# Shaping a minibinder against elongation factor G

The target was elongation factor G (EF-G) from Bacteroidales, a protein that drives translocation on the ribosome. The sequence used may represent a single domain, and the binding site lay mostly on its loops.

Target sequence: MGATHLDVYVDKIKLNNQSGTVCALNCRYKDGVDGEQKRTGATDSFPVGQNKTLDLNSLPELNELYNKGREVYVTAHVDVKAGKDDYADIWAKYKPNSEKGAEFTISGVINFTDVGFNGLID

Starting minibinder, 89 residues: MKYKLVEAKLYGKNYSVAVFEADGKKAVVINLITDLKSEKEIKKELEKLKKKAKKLAKKFSKDVDVDAKYAVEDGKVYFFIFAFPAKNN

The site comprised target residues Q18 to V22, S45 to Q50, a stretch around K81 and A82, and G108 to N111. The binder faced them mainly with side chains from five strands. All structures and outcomes described here were computed, and none was measured in an experiment. Each variant was made from, and compared with, the best design up to that point, called the working design.

## 1. N14→Y

One would expect the N14→Y variant to bind about as tightly as the starting design. Both asparagine and tyrosine at this binder loop position only grazed target P47 and Q50, so the ring apparently had little to pack against. The swap was not kept.

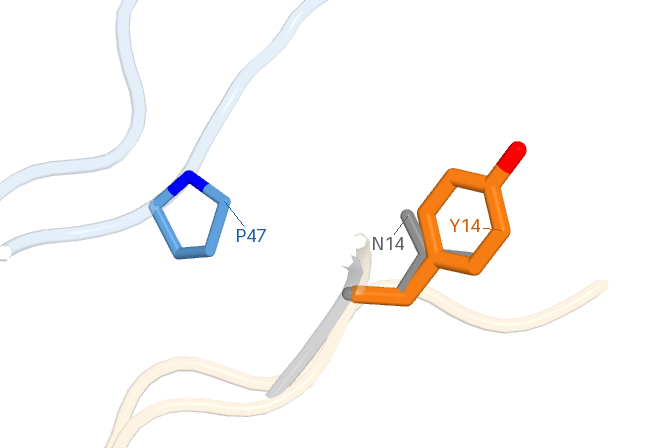
Binder swap N14→Y near target P47, with the old side chain gray, the new one orange and the target blue. Each close-up shows one of several predicted models, with close polar atoms joined by dashes; the discussion ignores those that don't recur across predictions.

## 2. K69→Q

When K69→Q was modeled, the complex was stabilized. On binder strand 4, lysine had brushed target N111, whereas the neutral glutamine brushed A82 and I110. The benefit may have been indirect: binder N31 gained a hydrogen bond to the target G20 backbone and binder F80 reached target I110, although some packing was lost elsewhere. This became the working design.

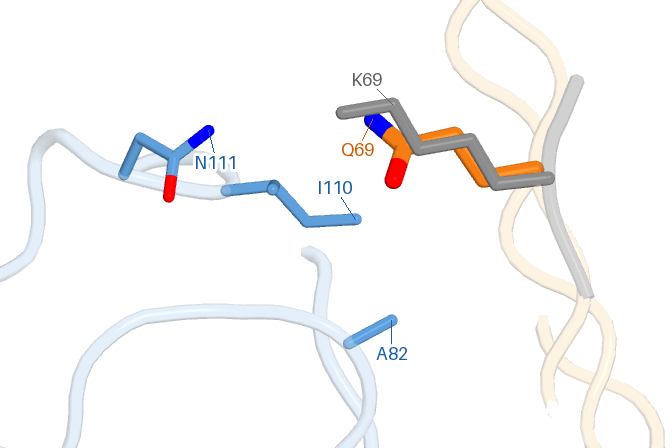
Binder swap K69→Q beside target A82, I110 and N111.

## 3. S16→L

With S16→L, engagement with the target was predicted to be severely impaired. The serine, on binder strand 2, had rested against target P47 and V48 and hydrogen-bonded to the V48 backbone. The variant could not be placed reliably on the target, perhaps because leucine is bulkier and lacks the hydroxyl. Serine stayed.

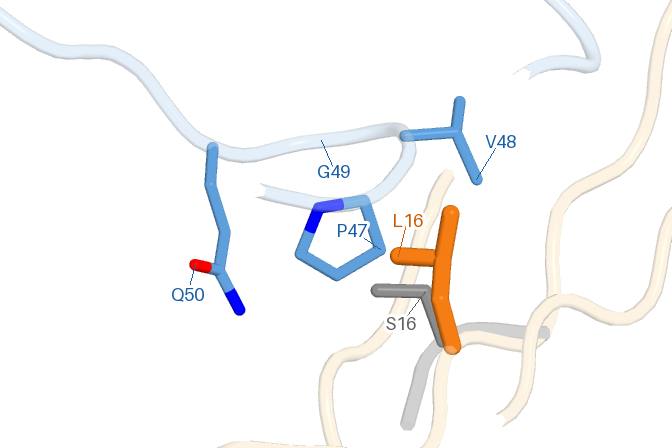
Binder swap S16→L, overlaid on the earlier pose, with target P47 to Q50.

## 4. K13→L and F80→W

The variant carrying K13→L and F80→W was expected to bind about as tightly as the working design. Binder loop residue 13 still bonded to target Q50 through its own backbone. On strand 5, tryptophan gave up phenylalanine's packing against target V22, K81 and A82, kept I110 and hydrogen-bonded to the G20 backbone, possibly an even trade. Neither swap was kept.

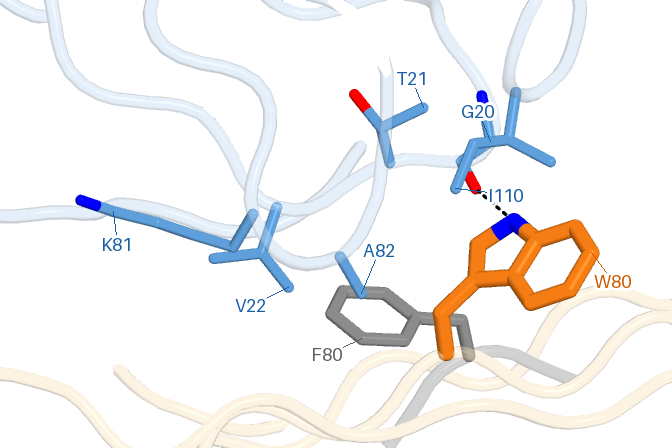
Binder swap F80→W among target G20, V22, K81, A82 and I110.

## 5. F80→H

Modeling F80→H gave a more stable complex. Histidine left target A82 and I110 but packed against T21, V22 and K81, and it hydrogen-bonded to the backbones of V22 and K81. Its ring nitrogens probably satisfied backbone groups that phenylalanine could only cover. H80 joined Q69 in the working design.

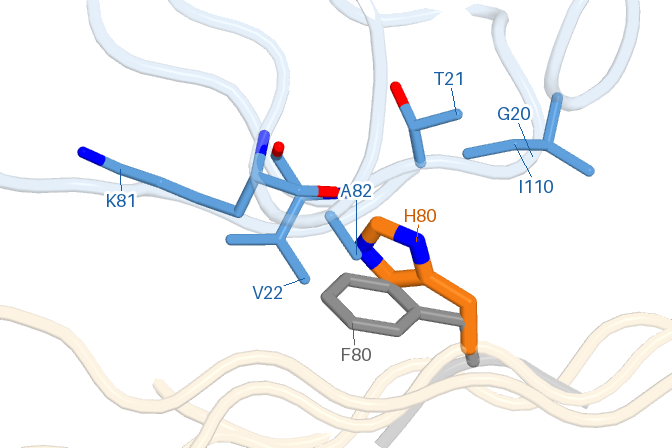
Binder swap F80→H among target T21, V22, K81, A82 and I110.

## 6. L5→V and S16→F

Once the binder took on L5→V and S16→F, its predicted engagement fell sharply. Binder L5, on strand 1, had lain against target Q18 and V48, and S16 had bonded to the V48 backbone. No dependable model of the complex emerged, and both swaps were dropped. The resemblance to variant 3 suggested crowding at position 16, though the shorter valine may have contributed.

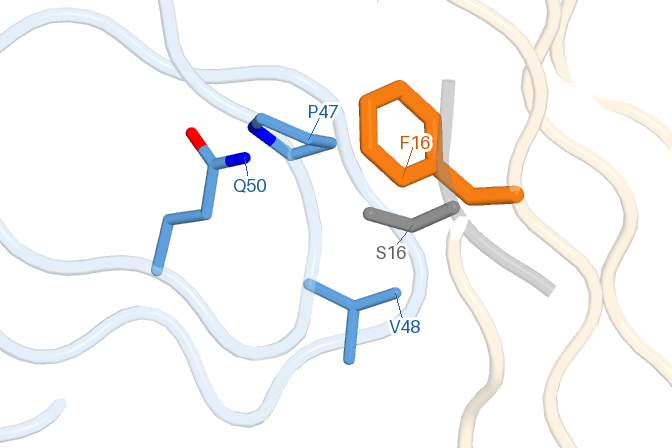
Binder swap S16→F beside target P47, V48 and Q50.

## 7. Q69→K

One would expect the reversal Q69→K to leave binding about the same. Lysine now packed against target I110, which glutamine had only skimmed, while binder H80 lost its packing against target K81. Glutamine's earlier advantage therefore seemed to depend on its surroundings, which now included histidine. Q69 stayed.

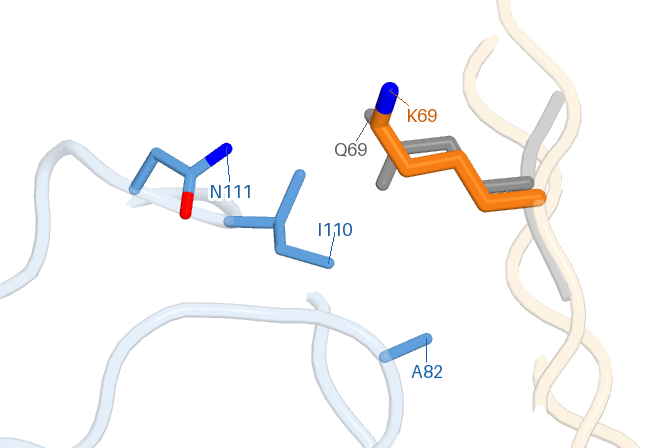
Binder swap Q69→K beside target A82, I110 and N111.

## 8. F60→Y

When F60→Y was modeled, the complex was essentially unaffected. Neither residue at this position on binder helix 1 made lasting contact with the target, so the added hydroxyl presumably had no partner there. The swap was set aside.

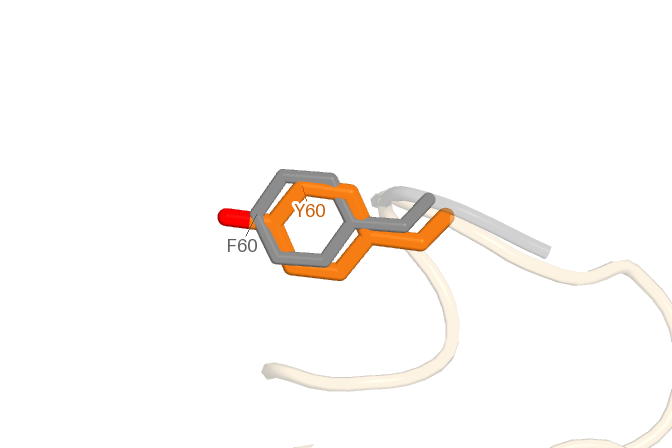
Binder swap F60→Y, with no target residue near enough to be drawn.

## 9. V29→Q

The swap V29→Q was predicted to impair engagement greatly, and it was rejected. Glutamine on binder strand 3 kept valine's packing against target G20 and added a hydrogen bond to its backbone. However, the backbones of binder G12 and K13 lost their bonds to target Q50, and binder L10 moved from target G49 to P47. The longer side chain may have shifted the binder, making a local gain costly elsewhere.

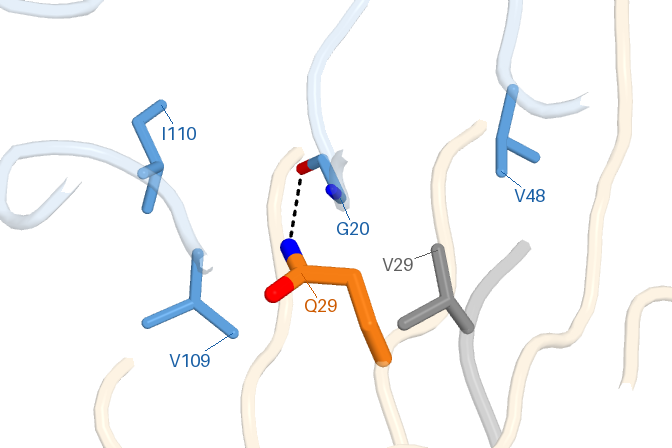
Binder swap V29→Q with target G20, V48, V109 and I110.

## 10. K13→M and H80→W

The variant with K13→M and H80→W was expected to bind more weakly than the working design. Binder residue 13 again kept its backbone bond to target Q50. Tryptophan exchanged histidine's bonds to target V22 and K81 for a bond to G20 and packing against I110, while binder N31 and Y78 lost hydrogen bonds to target G20 and S45, respectively. The large ring was the likelier cause, though it was not tested alone. Both swaps were dropped.

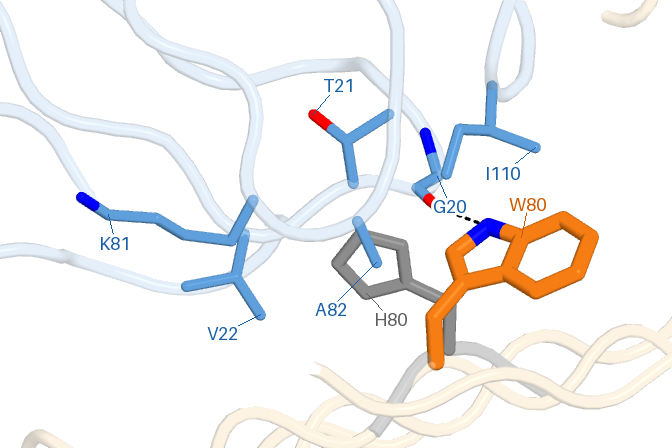
Binder swap H80→W among target G20, V22, K81 and I110.

## 11. F20→Y and F82→W

Modeled together, F20→Y and F82→W strongly destabilized the complex. On binder strand 2, tyrosine replaced packing against target Q18, S19 and G20 with hydrogen bonds to the Q18 and G20 backbones. On strand 5, tryptophan reached target G20 as well as V109. Binder Y3 lost target V109, and H80 lost its bond to target K81. Either enlargement could have crowded the G20 loop, and neither was kept.

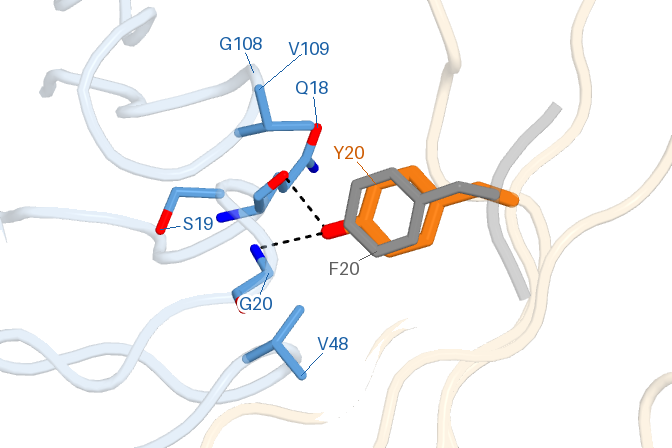
Binder swap F20→Y with target Q18, S19, G20 and V48.

## 12. Y15→W and F20→V

With Y15→W and F20→V, both on binder strand 2, engagement would likely be much poorer. Position 15 remained at the fringe of the interface, but valine lost all of phenylalanine's packing against target Q18, S19, G20 and V48. Binder L5 also lost hold of V48. An unfilled space at position 20 was a plausible, though unisolated, cause. The pair was discarded.

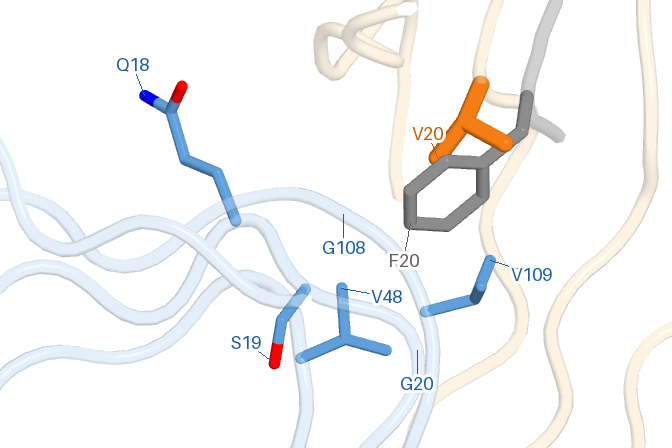
Binder swap F20→V with target Q18, S19, G20 and V48.

## 13. N31→K

One would expect the N31→K variant to bind far more weakly than the working design. From binder strand 3, asparagine had bridged the backbones of target G20 and V48 while nestling against T21, V22, P47 and V48. Lysine yielded no trustworthy binding arrangement, probably because a long, charged chain could not replace a compact amide that both donates and accepts hydrogen bonds. N31 stayed.

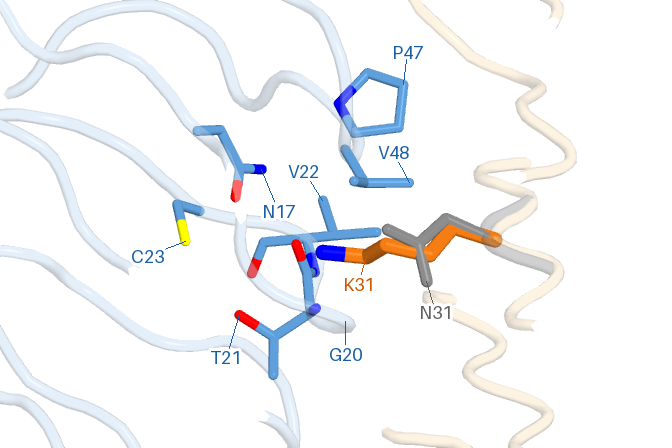
Binder swap N31→K, overlaid on the earlier pose, with target G20, T21, V22, P47 and V48.

## 14. Y15→Q

In the model, Y15→Q left the stability of the complex about unchanged. Glutamine, like tyrosine, made only glancing contact with target P47, suggesting that the interface did not need a ring here. The swap was not carried forward.

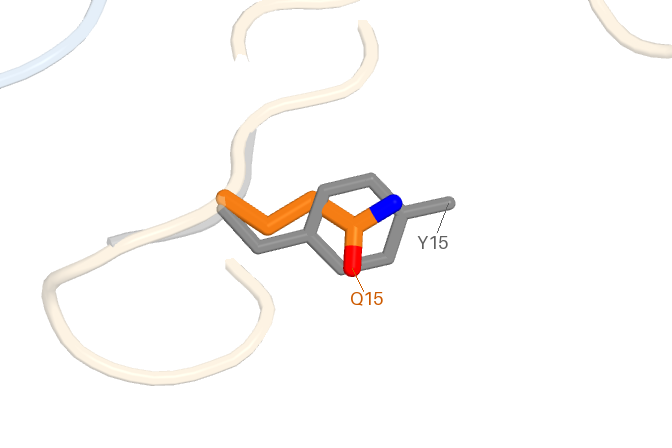
Binder swap Y15→Q, with no target residue close enough to show.

## 15. H80→Y

After H80→Y, engagement was predicted to be preserved. Tyrosine gave up histidine's contacts with target T21, V22 and K81 and leaned against G20 and I110 instead. The contacts did not clearly explain why losing the hydrogen bonds cost so little. The working design kept histidine.

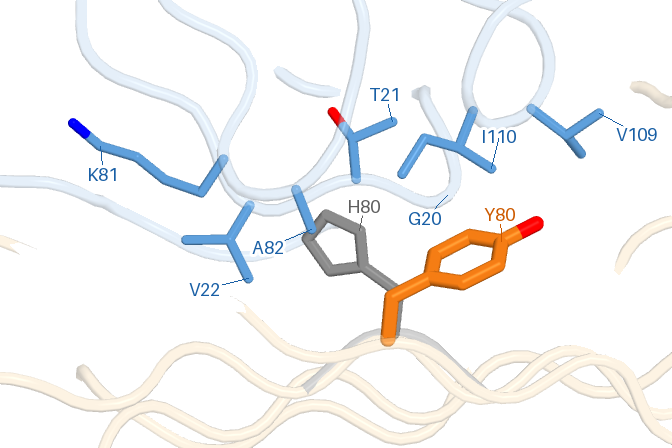
Binder swap H80→Y among target G20, T21, V22, K81 and I110.

## 16. V19→I and H80→D

The variant combining V19→I and H80→D was expected to bind far more tightly than the working design. Binder residue 19, on strand 2, had no persistent target contact before or after. Aspartate kept the hydrogen bond to the target V22 backbone and packed against T21 and I110. Binder Q69 settled onto target A82 and I110, and binder F20 reached target V109. A shorter polar side chain may have allowed a closer fit, although this variant could not separate the swaps. Both entered the working design.

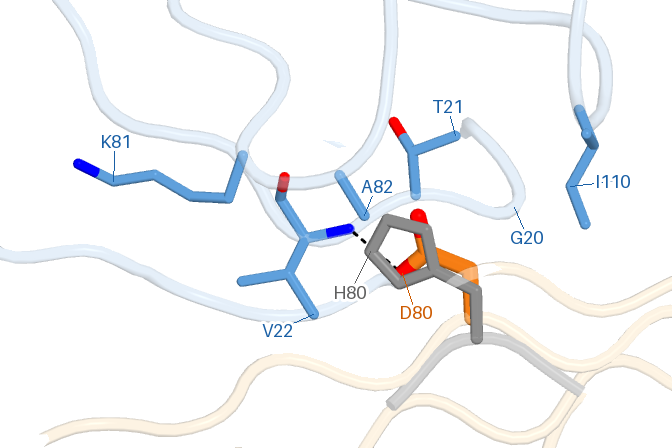
Binder swap H80→D among target T21, V22, K81, A82 and I110.

## 17. E73→D and F82→M

When E73→D and F82→M were modeled, the complex was largely unaffected. On binder strand 4, aspartate retained the salt bridge to target K81 without glutamate's close approach to the like-charged target D79. Methionine held target V109 but lost I110. A small gain and loss may have cancelled, and neither swap was adopted.

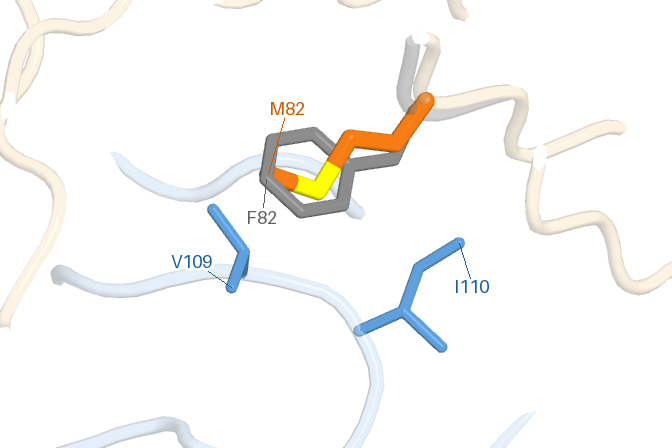
Binder swap F82→M beside target V109 and I110.

## 18. L5→F and L10→Q

With L5→F and L10→Q on binder strand 1, engagement would likely hold steady. Phenylalanine kept target Q18 and V48 and added G49. Glutamine left G49 but hydrogen-bonded to Q50 and the V48 backbone. These gains were perhaps offset as binder Y3 lost target V109 and binder G12 lost its bond to Q50. Both leucines stayed.

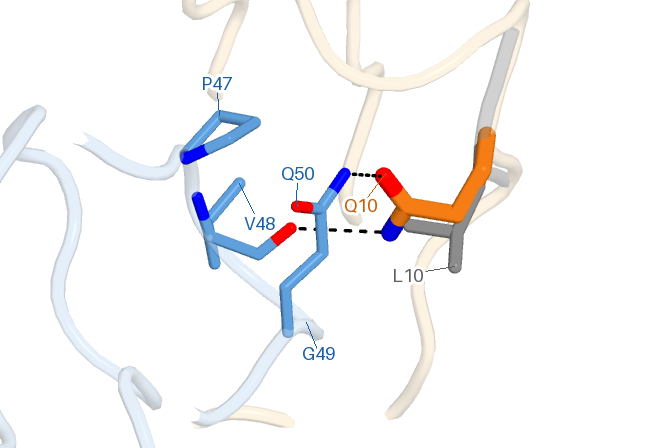
Binder swap L10→Q alongside target P47 to Q50.

## 19. D80→Y

One would expect the D80→Y variant to bind much more weakly than the working design. Tyrosine lay against target G20 and I110 without bonding to V22, and binder Q69 lost its packing against target A82 and I110. Because tyrosine had earlier matched histidine, and I19 was still present here, aspartate probably supplied much of the gain in variant 16. D80 was retained.

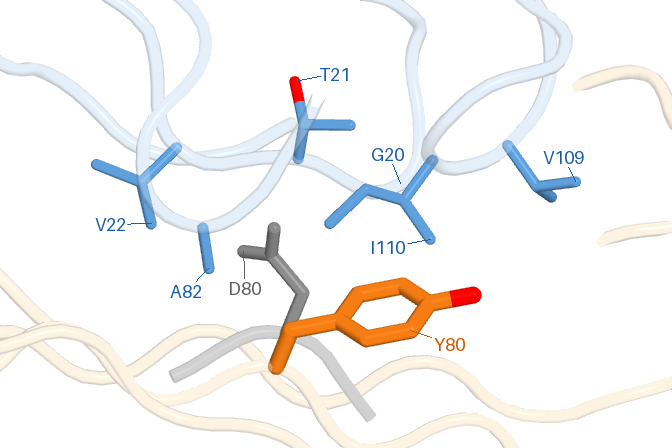
Binder swap D80→Y among target G20, T21, V22, A82 and I110.

## What this target wants from a binder

The best design was variant 16, which carried V19→I, K69→Q and F80→D relative to the start and was predicted to bind far more tightly.

Final sequence: MKYKLVEAKLYGKNYSVAIFEADGKKAVVINLITDLKSEKEIKKELEKLKKKAKKLAKKFSKDVDVDAQYAVEDGKVYFDIFAFPAKNN

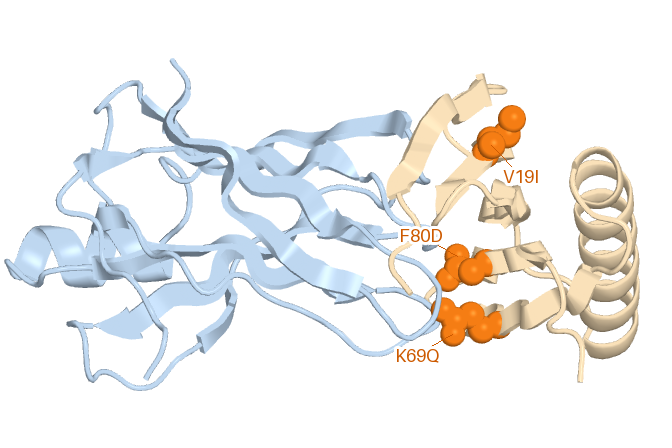
The final complex, with the target pale blue, the binder pale orange and side chains that differ from the start as orange spheres.

The predictions favored compact polar side chains where the binder met the target's loop backbone: serine at 16 for target V48, asparagine at 31 for G20 and V48, and aspartate at 80 for V22. Around these, they favored well-fitted nonpolar packing, with valine at 29 against target G20 and phenylalanine at 20 across Q18, S19, V48 and V109. The best design also retained backbone bonds from binder G12 and K13 to target Q50 and an acidic residue at 73 facing target K81.

Binder positions 14, 15 and 60 appeared indifferent to the swaps tried, and 5, 10, 73 and 82 tolerated paired swaps that preserved their main contacts. The predictions argued against bulk at 16, longer polar or charged chains at 29 and 31, and an aromatic ring in place of D80. Less certainly, since those swaps came in pairs, they also argued against shrinking F20 or adding a hydroxyl to it. A new hydrogen bond brought no predicted benefit when the bonds already holding the interface were lost in exchange.